Editing a three-helix minibinder against the bacterial toxin ParE, round by round

The target is ParE, the toxin half of a bacterial toxin-antitoxin pair. The binder is a 91-residue minibinder. Every structure and every verdict below was computed, and nothing was measured at the bench.

Target (ParE) sequence: MFELVFSAKINKDILLSINYIKDMLKAARAAENHAAELKKQYNKLKENPLIRPLVRNKYLAAKGLRFIKVKNYILIYKVDEKAKKVFLYRFMYGRRDWLNILTNELSRE
Starting binder sequence: NEEEEEEETEEEKEKRLKKKLKKYRKMLKELKNNEGESQFDLQMKFLEVAVELAKTKDEELKKLLKKLIELYMKKMEKKSKKNSDFDDDDD

Co-folded model of the target and the binder:
Amino acid sequence: MFELVFSAKINKDILLSINYIKDMLKAARAAENHAAELKKQYNKLKENPLIRPLVRNKYLAAKGLRFIKVKNYILIYKVDEKAKKVFLYRFMYGRRDWLNILTNELSRE
Amino acid sequence: NEEEEEEETEEEKEKRLKKKLKKYRKMLKELKNNEGESQFDLQMKFLEVAVELAKTKDEELKKLLKKLIELYMKKMEKKSKKNSDFDDDDD
């Protein structure tokens, strides 16, 4: 099994997503379902993180970035097979320009 | 913007709220005194607290849950910085 490692940025992303879903759907149950689905994906990534595709952007794919859909959100991660670790980078609404956002963030580092 | 709780009496609502306040006050106390939790364990508790904050209308509970969120975010950030096992150069 792989160990999940969380970036500082993803924790803020997750909090914003929960608040957004609560506000948009005006239903506490929607926030619960969102968190439950995210936990399911955590468990799937611990078992087999390599089945999901690399991101389409050539620069990000060369960095090893992959994505998984969590309803209307995209979970961005990369795998260190040698260390048995999955680094969870970001969690963003899928209709945003997340490829451009990630490219800009990673090119400055 | 409280929604329907037609079957639940006011006494039952108050008892449930007091139970939640007691639970999360205990969590806050333990969080301040404990440095040994894994990143995953912190993440799971963070998710629980974030959902509860989204659900509650009670201002006292909101304030408590917001404080918990701040502390969980700080601790998770610290552990993220100490986990330098993946460097962009290393893959």

The starting design laid two helices and its C-terminal tail on the toxin. In binder helix 2, Gln39, Phe40 and Gln43 sat around target Phe6 and Tyr42, Phe46 reached target Ile14 and Leu15, and Val51 and Lys55 met target Glu32. In helix 3, Ile69, Met73 and Met76 covered target Leu15, Lys12 and Asn11. In the tail, Phe86 rested on target Val5 and Phe87, while Asp88 paired with target Lys78. Each round edited the parent sequence, meaning the best design so far.

Round 1. The edit was D87E, in the binder's acidic tail, where Asp87 had no lasting contact with the toxin. The modeled complex suggested that D87E left binding about the same as in the parent sequence, which was kept. Glu87 just grazed target Tyr89. The charge was unchanged and the side chain only slightly longer, so a small effect seems reasonable.

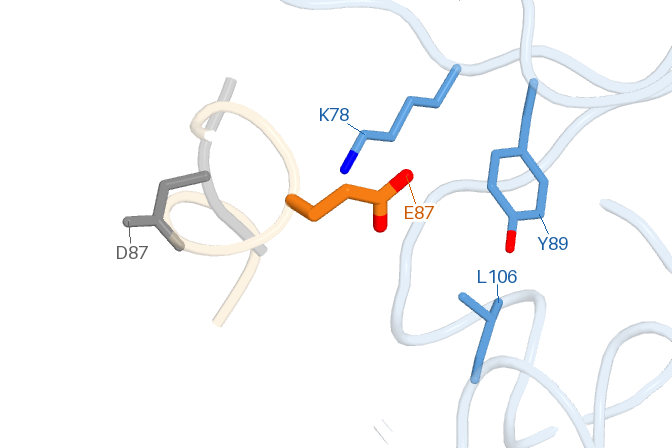
Close-up of D87E, with the old side chain in gray, the new one in orange and target residues Lys78, Tyr89 and Leu106 in blue. Dashes in these pictures mark polar contacts in a single prediction; a bond that most other predictions lack is treated as absent in the text.

Round 2. The edits were M44Y/D88H. Met44, on helix 2, lay against target Lys39 and Tyr42, and Asp88, in the tail, formed a salt bridge with target Lys78. Note on M44Y/D88H: predicted binding went down, so the parent sequence stayed. Tyr44 kept both neighbors and added a hydrogen bond to target Asn43. His88 moved to target Glu109, and the salt bridge was gone. Losing that charge pair may be the cost, but the two edits came together and can't be separated.

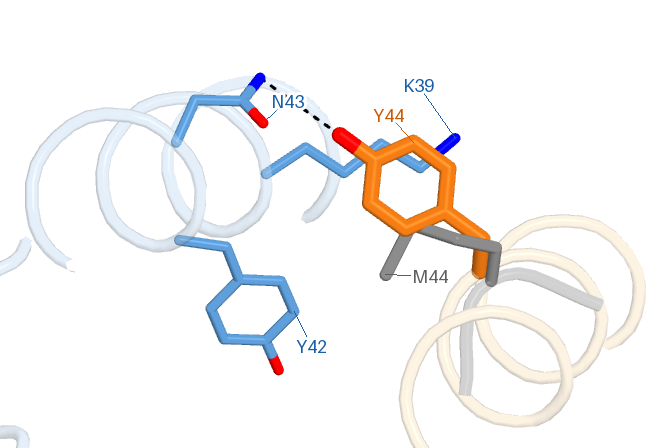
Close-up of M44Y near target residues Lys39, Tyr42 and Asn43.

Round 3. The edit was M76Y, on helix 3, where Met76 sat on target Asn11. Annotation: probably a neutral change, and the parent sequence stood. Tyr76 held Asn11 and added target Phe6. Nearby, Gln43 gained a hydrogen bond to Asn11, but Ser80 lost its bond to the backbone of Phe6, and Phe40 came off Phe6. Gains and losses may have roughly cancelled.

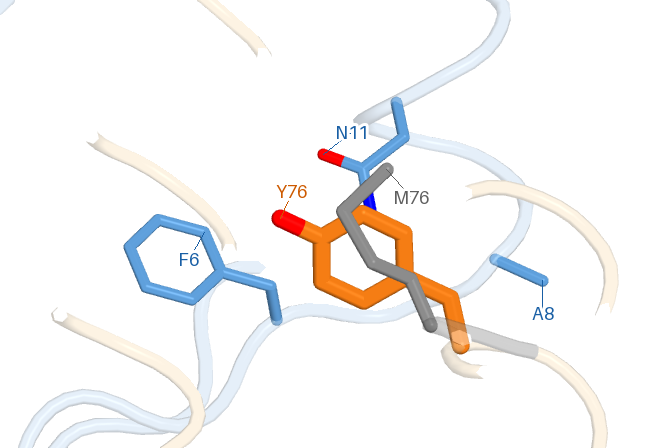
Close-up of M76Y near target residues Phe6, Ala8 and Asn11.

Round 4. The edit was D91E, at the binder's last residue, where Asp91 made only a marginal contact with target Lys63. The modeled complex suggested no real change in binding versus the parent sequence, which carried on. Glu91 had no lasting contact at all. One acid replaced another at the edge of the interface, so little was probably at stake.

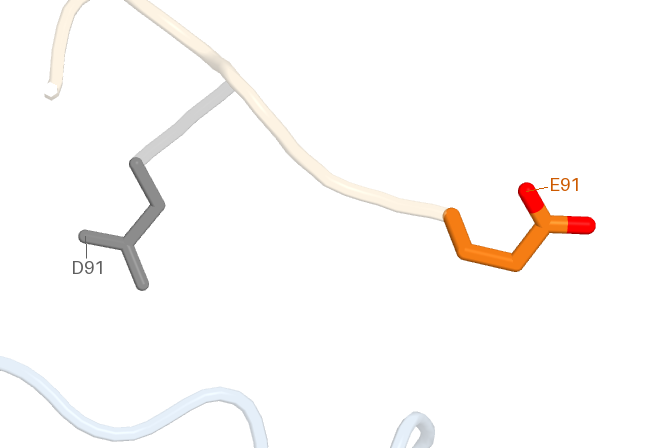
Close-up of D91E, with the old binder laid onto the new pose and no target residue close enough to be drawn.

Round 5. The edits were A50F/A54E, both on helix 2. Ala50 skimmed target Leu15 and Ile18, and Ala54 sat on target Lys22. Note on A50F/A54E: predicted binding went down, and the parent sequence was retained. Phe50 lay on Ile18, and Glu54 touched Lys22 and Ala28, but the whole pose shifted. Phe40 left Phe6, Phe46 left Ile14 and Ile69 left Leu15. Two larger side chains in place of alanines may have forced the move, though the pair doesn't say which mattered more.

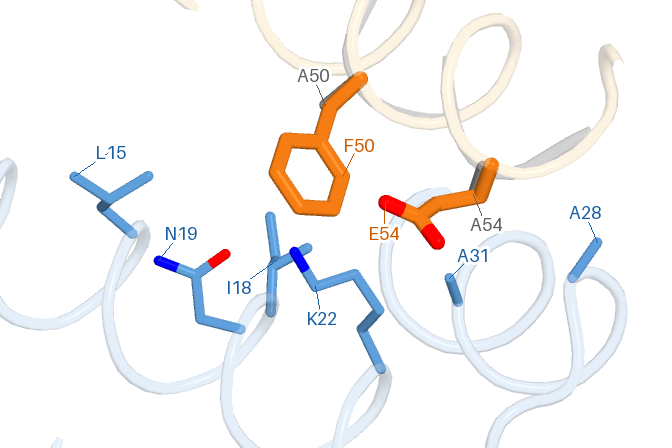
Close-up of A50F and A54E, with the old binder laid onto the new pose, near target residues Leu15, Ile18, Asn19, Lys22, Ala28 and Ala31.

Round 6. The edits were Q43T/F86W. Gln43, mid-helix 2, touched target Phe6 and Tyr42 and hydrogen-bonded to Tyr42. Phe86, in the tail, sat on target Val5 and Phe87. Annotation: probably a worse binder, so the parent sequence remained. Thr43 kept only Phe6, while Trp86 spread over target Leu65, Lys78, Phe87 and Tyr89. Threonine is shorter than glutamine, which could explain the lost Tyr42 contacts, but Trp86 may have contributed too.

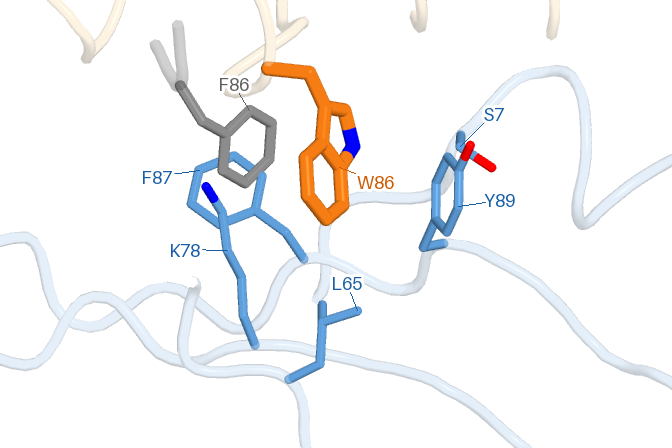
Close-up of F86W, with the old binder laid onto the new pose, near target residues Ser7, Leu65, Lys78, Phe87 and Tyr89.

Round 7. The edit was F40G, on helix 2, where Phe40 covered target Leu4, Phe6, Tyr42 and Lys46. The modeled complex suggested that F40G left binding about level with the parent sequence, which was not replaced. Gly40 only grazed Leu4. Asn83 picked up a hydrogen bond to target Lys85 and Phe86 reached Ser7, while Ser80 left Ser7. The contacts don't really explain how so much lost aromatic surface cost so little.

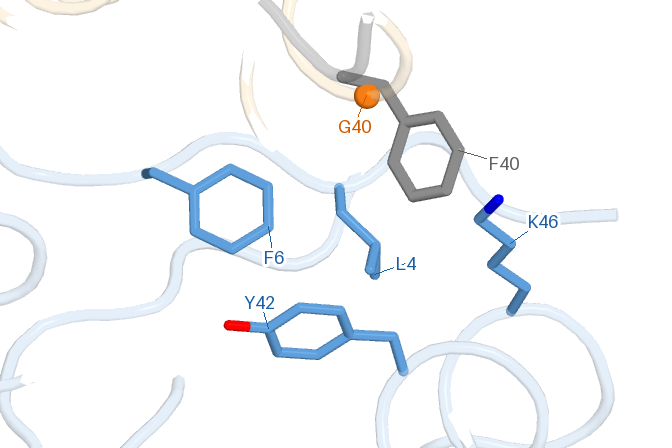
Close-up of F40G near target residues Leu4, Phe6, Tyr42 and Lys46.

Round 8. The edits were F40G/E77K, again starting from Phe40 with its four neighbors. Glu77, on helix 3, had only a glancing contact with target Ala8. Note on F40G/E77K: predicted binding stayed about where it was, and so did the parent sequence. Gly40 brushed Phe6, and Lys77 settled on Ala8. Phe46 gained Asn11, but Ser80 lost its hydrogen bond to the Phe6 backbone. Ala8 offers no charge to pair with, so the reversed charge at 77 had no obvious partner.

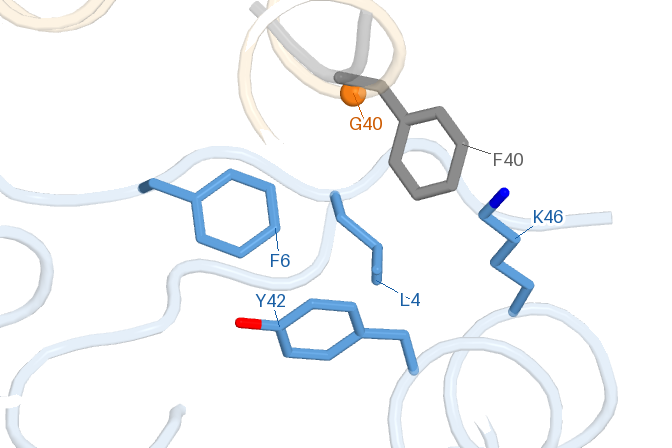
Close-up of F40G from the F40G/E77K design, near target residues Leu4, Phe6, Tyr42 and Lys46.

Round 9. The edit was Q43H, at the Gln43 that touched target Phe6 and Tyr42 and hydrogen-bonded to Tyr42. Annotation: probably a better binder, so this design became the new parent sequence, with His43 carried forward. His43 kept all of those contacts and added a hydrogen bond to target Asn11. Phe46 moved from Ile14 onto Asn11, and Leu47 gained Ala35. A likely reason is that histidine is both aromatic and polar, which suits a spot between Phe6 and two hydrogen-bonding residues.

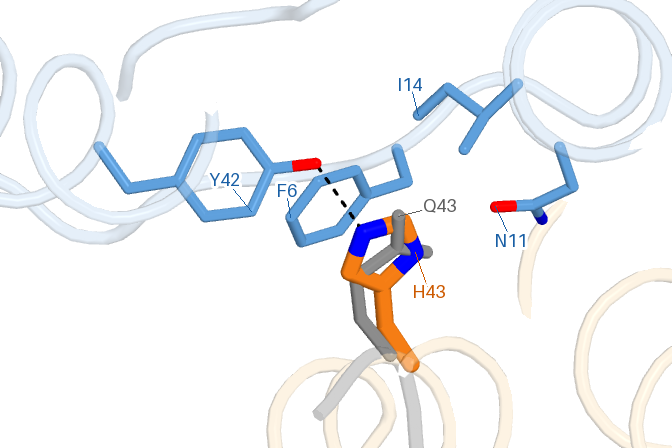
Close-up of Q43H near target residues Phe6, Asn11, Ile14 and Tyr42.

Round 10. The edits were V51I/A54L, on helix 2. Val51 lay on target Ala31 and Glu32, and Ala54 on target Lys22. The modeled complex suggested that the pair loosened binding by a wide margin versus the parent sequence, which was kept. The model found no arrangement it could trust, so there are no new contacts to read. Both edits add bulk, which may be too much here, but the blame can't be divided.

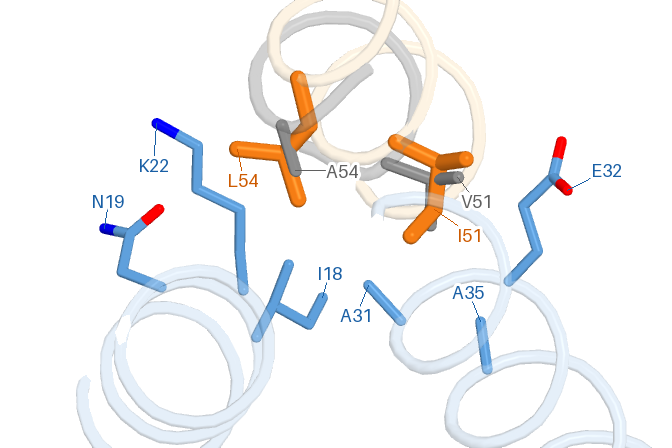
Close-up of V51I and A54L near target residues Ile18, Asn19, Lys22, Ala31, Glu32 and Ala35.

Round 11. The edits were Q39M/H43Q. Gln39, on helix 2, touched target Phe6 and hydrogen-bonded to its backbone. His43 had its bonds to Asn11 and Tyr42. Note on Q39M/H43Q: predicted binding stayed about put, and the His43 parent sequence held. Met39 sat on Val5 and Phe6 without the hydrogen bond, and Gln43 bonded to Tyr42 but not Asn11. The added nonpolar contact from Met39 may have offset the loss at 43, though the pair doesn't prove it.

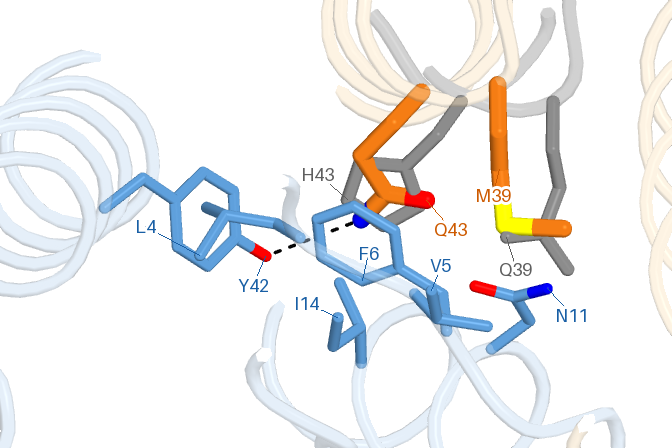
Close-up of Q39M and H43Q near target residues Leu4, Val5, Phe6, Asn11, Ile14 and Tyr42.

Round 12. The edit was K55I, toward the end of helix 2, where Lys55 lay on target Ala28 and Glu32 and formed a salt bridge with Glu32. Annotation: probably a neutral change, with the parent sequence unchanged. Ile55 still covered both residues, but the salt bridge was gone, and Ile69 lost Leu15. Perhaps the retained nonpolar contact made up for the lost charge pair.

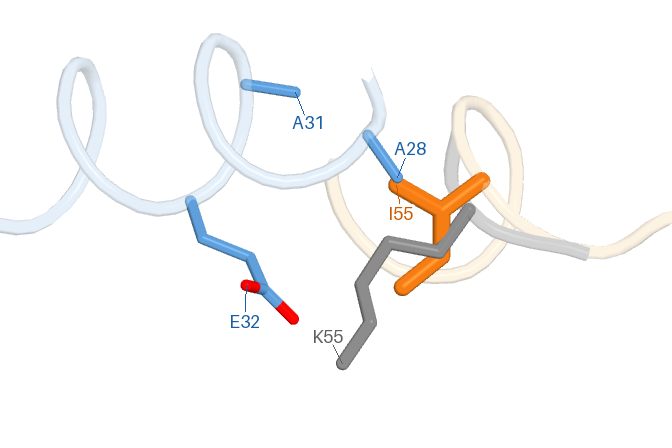
Close-up of K55I near target residues Ala28, Ala31 and Glu32.

Round 13. The edits were F46Y/F86M. Phe46, on helix 2, sat on target Asn11 and Leu15, and Phe86, in the tail, on Leu65, Lys78 and Tyr89. The modeled complex suggested binding about equal to the parent sequence, which stayed in place. Tyr46 gave up Leu15 but hydrogen-bonded to the backbone of Asn11, and Met86 kept only Tyr89. Tyrosine's hydroxyl may have paid for the lost contact.

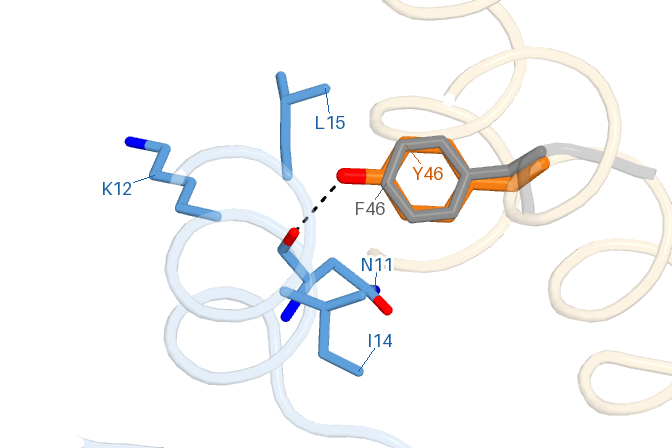
Close-up of F46Y near target residues Asn11, Lys12, Ile14 and Leu15.

Round 14. The edit was I69F, on helix 3, where Ile69 sat on target Leu15. Note on I69F: predicted binding went down sharply, and the parent sequence was kept. Phe69 still sat on Leu15, so the contacts don't explain the size of the drop. The larger ring may simply fit poorly, but that is a guess.

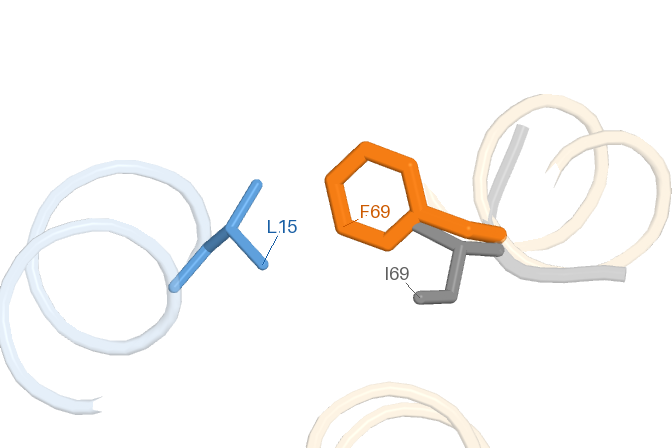
Close-up of I69F near target residue Leu15.

Round 15. The edit was A54V, on helix 2, where Ala54 rested on target Lys22. Annotation: probably a neutral change, so the parent sequence kept Ala54. Val54 touched Ile18, Lys22, Ala27 and Ala31, and Ala50 gained Ile18, while Phe46 swapped Asn11 for Ile14. The extra nonpolar contact was real in the model but apparently bought little.

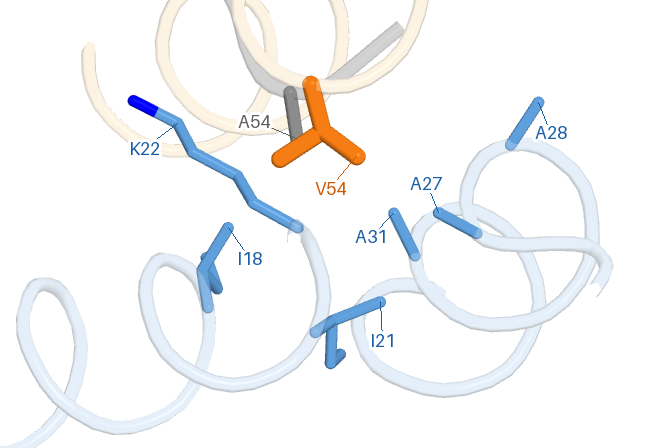
Close-up of A54V near target residues Ile18, Ile21, Lys22, Ala27, Ala28 and Ala31.

Round 16. The edit was H43I, replacing the His43 that touched target Phe6 and Tyr42 and hydrogen-bonded to Asn11 and Tyr42. The modeled complex suggested much looser binding than the parent sequence, which stayed. No reliable pose came out, so no contacts can be listed. Isoleucine's side chain can't hydrogen-bond, a likely handicap beside Asn11 and Tyr42.

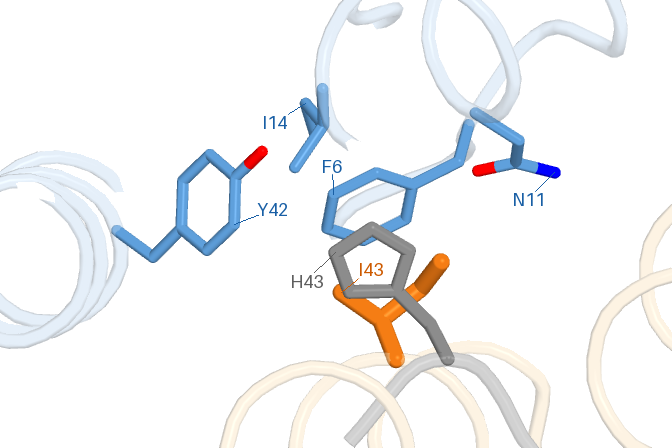
Close-up of H43I near target residues Phe6, Asn11, Ile14 and Tyr42.

Round 17. The edit was V51M, on helix 2, where Val51 lay on target Ala31 and Glu32. Note on V51M: predicted binding went down, and Val51 stayed in the parent sequence. Met51 kept Glu32 and reached Ala35, but lost Ala31. The longer side chain may suit this close-packed stretch less well than valine.

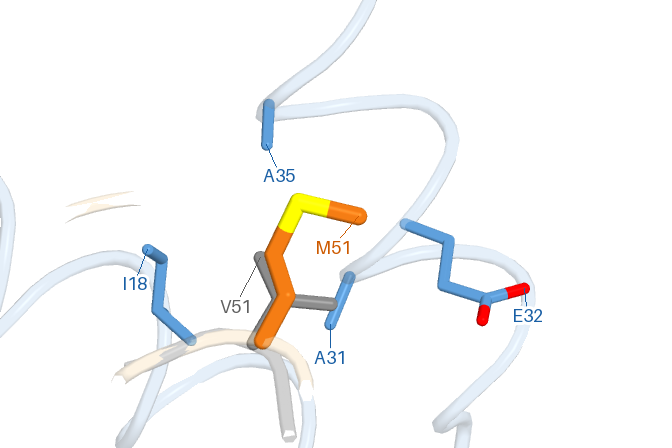
Close-up of V51M near target residues Ile18, Ala31, Glu32 and Ala35.

Round 18. The edit was F86Q, in the tail, where Phe86 sat on target Leu65, Lys78 and Tyr89. Annotation: probably a neutral change, and the parent sequence was left alone. Gln86 made no lasting contact. Phe86 was apparently contributing little to the prediction, though the contacts alone wouldn't have told you so.

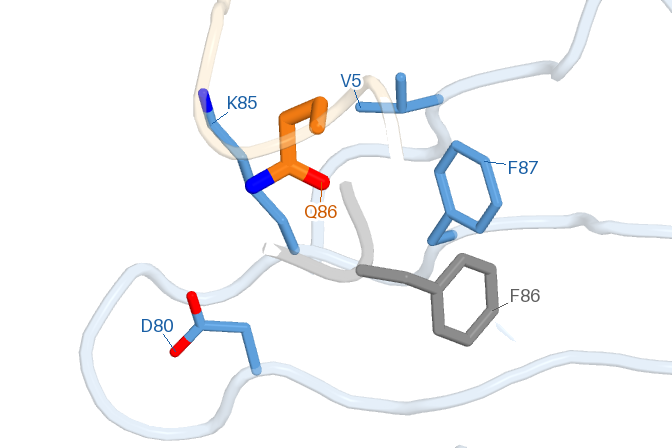
Close-up of F86Q, with the old binder laid onto the new pose, near target residues Val5, Asp80, Lys85 and Phe87.

Round 19. The edits were Q39S/D85M. Gln39 touched target Phe6 and hydrogen-bonded to its backbone, and Asp85, in the tail, barely met target Lys78 and Phe87. The modeled complex suggested that the pair tightened binding versus the parent sequence, so both edits were carried forward. Ser39 kept the hydrogen bond to the Phe6 backbone and sat on Val5. Met85 covered Lys78, Asp80 and Phe87, and its backbone hydrogen-bonded to Tyr89. Met85's larger nonpolar surface is a plausible source of the gain, but Ser39 came with it and may share the credit.

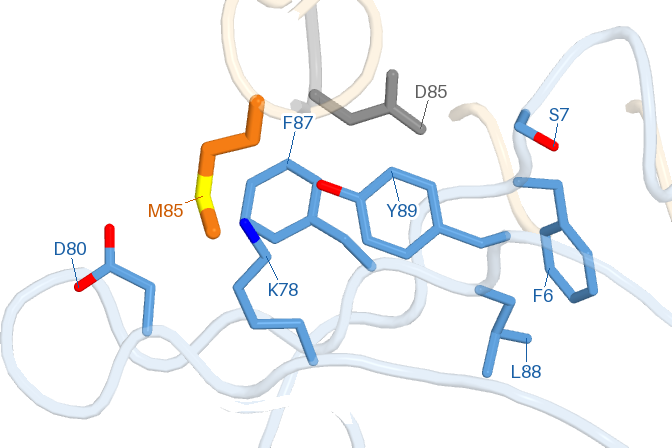
Close-up of D85M near target residues Phe6, Ser7, Lys78, Asp80, Phe87, Leu88 and Tyr89.

That last design, the starting sequence plus Q39S/Q43H/D85M, was the overall best and was predicted to bind better than the start.

Final binder sequence: NEEEEEEETEEEKEKRLKKKLKKYRKMLKELKNNEGESSFDLHMKFLEVAVELAKTKDEELKKLLKKLIELYMKKMEKKSKKNSMFDDDDD

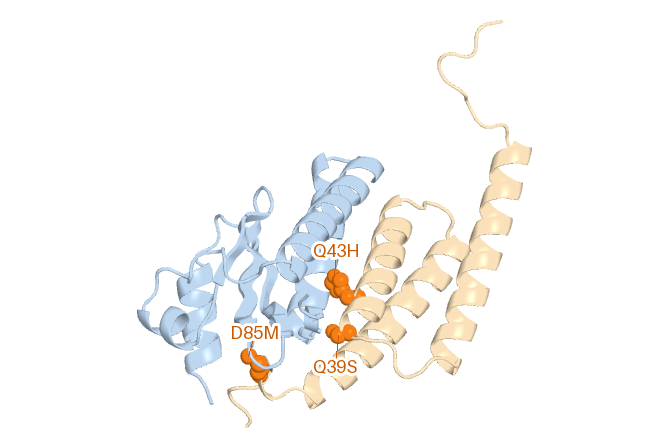
The whole final complex, with the target in pale blue, the binder in pale orange and the side chains that differ from the start as orange spheres.

So what does this target want from a binder? The clearest answer is at binder position 43, facing target Phe6, Asn11 and Tyr42. The predictions favor a side chain that can touch Phe6 and also hydrogen-bond: histidine beat glutamine when tested alone, and isoleucine did far worse. Threonine also lost, but alongside F86W.

Along helix 2, the predictions favor modest nonpolar side chains against target Ile18, Lys22, Ala31 and Glu32. Keep valine at 51, since methionine alone was worse. At 54, alanine and valine came out about equal, while leucine and glutamate appeared only in losing pairs, as did phenylalanine at 50. On helix 3, keep isoleucine at 69 over target Leu15, and avoid phenylalanine there.

In the tail, methionine at 85 against target Lys78, Asp80 and Phe87 looks promising, as does serine at 39 by the Phe6 backbone, but they were only tested together. Keeping Asp88 opposite Lys78 is sensible, though its loss was only seen alongside M44Y.

Other positions look forgiving. Phe40, Lys55, Met76 and Phe86 each took a single substitution with little predicted change, despite visible contacts. The broader lesson is that a long contact list doesn't show which residues matter: here the predictions favor good fit and matched polarity over sheer bulk.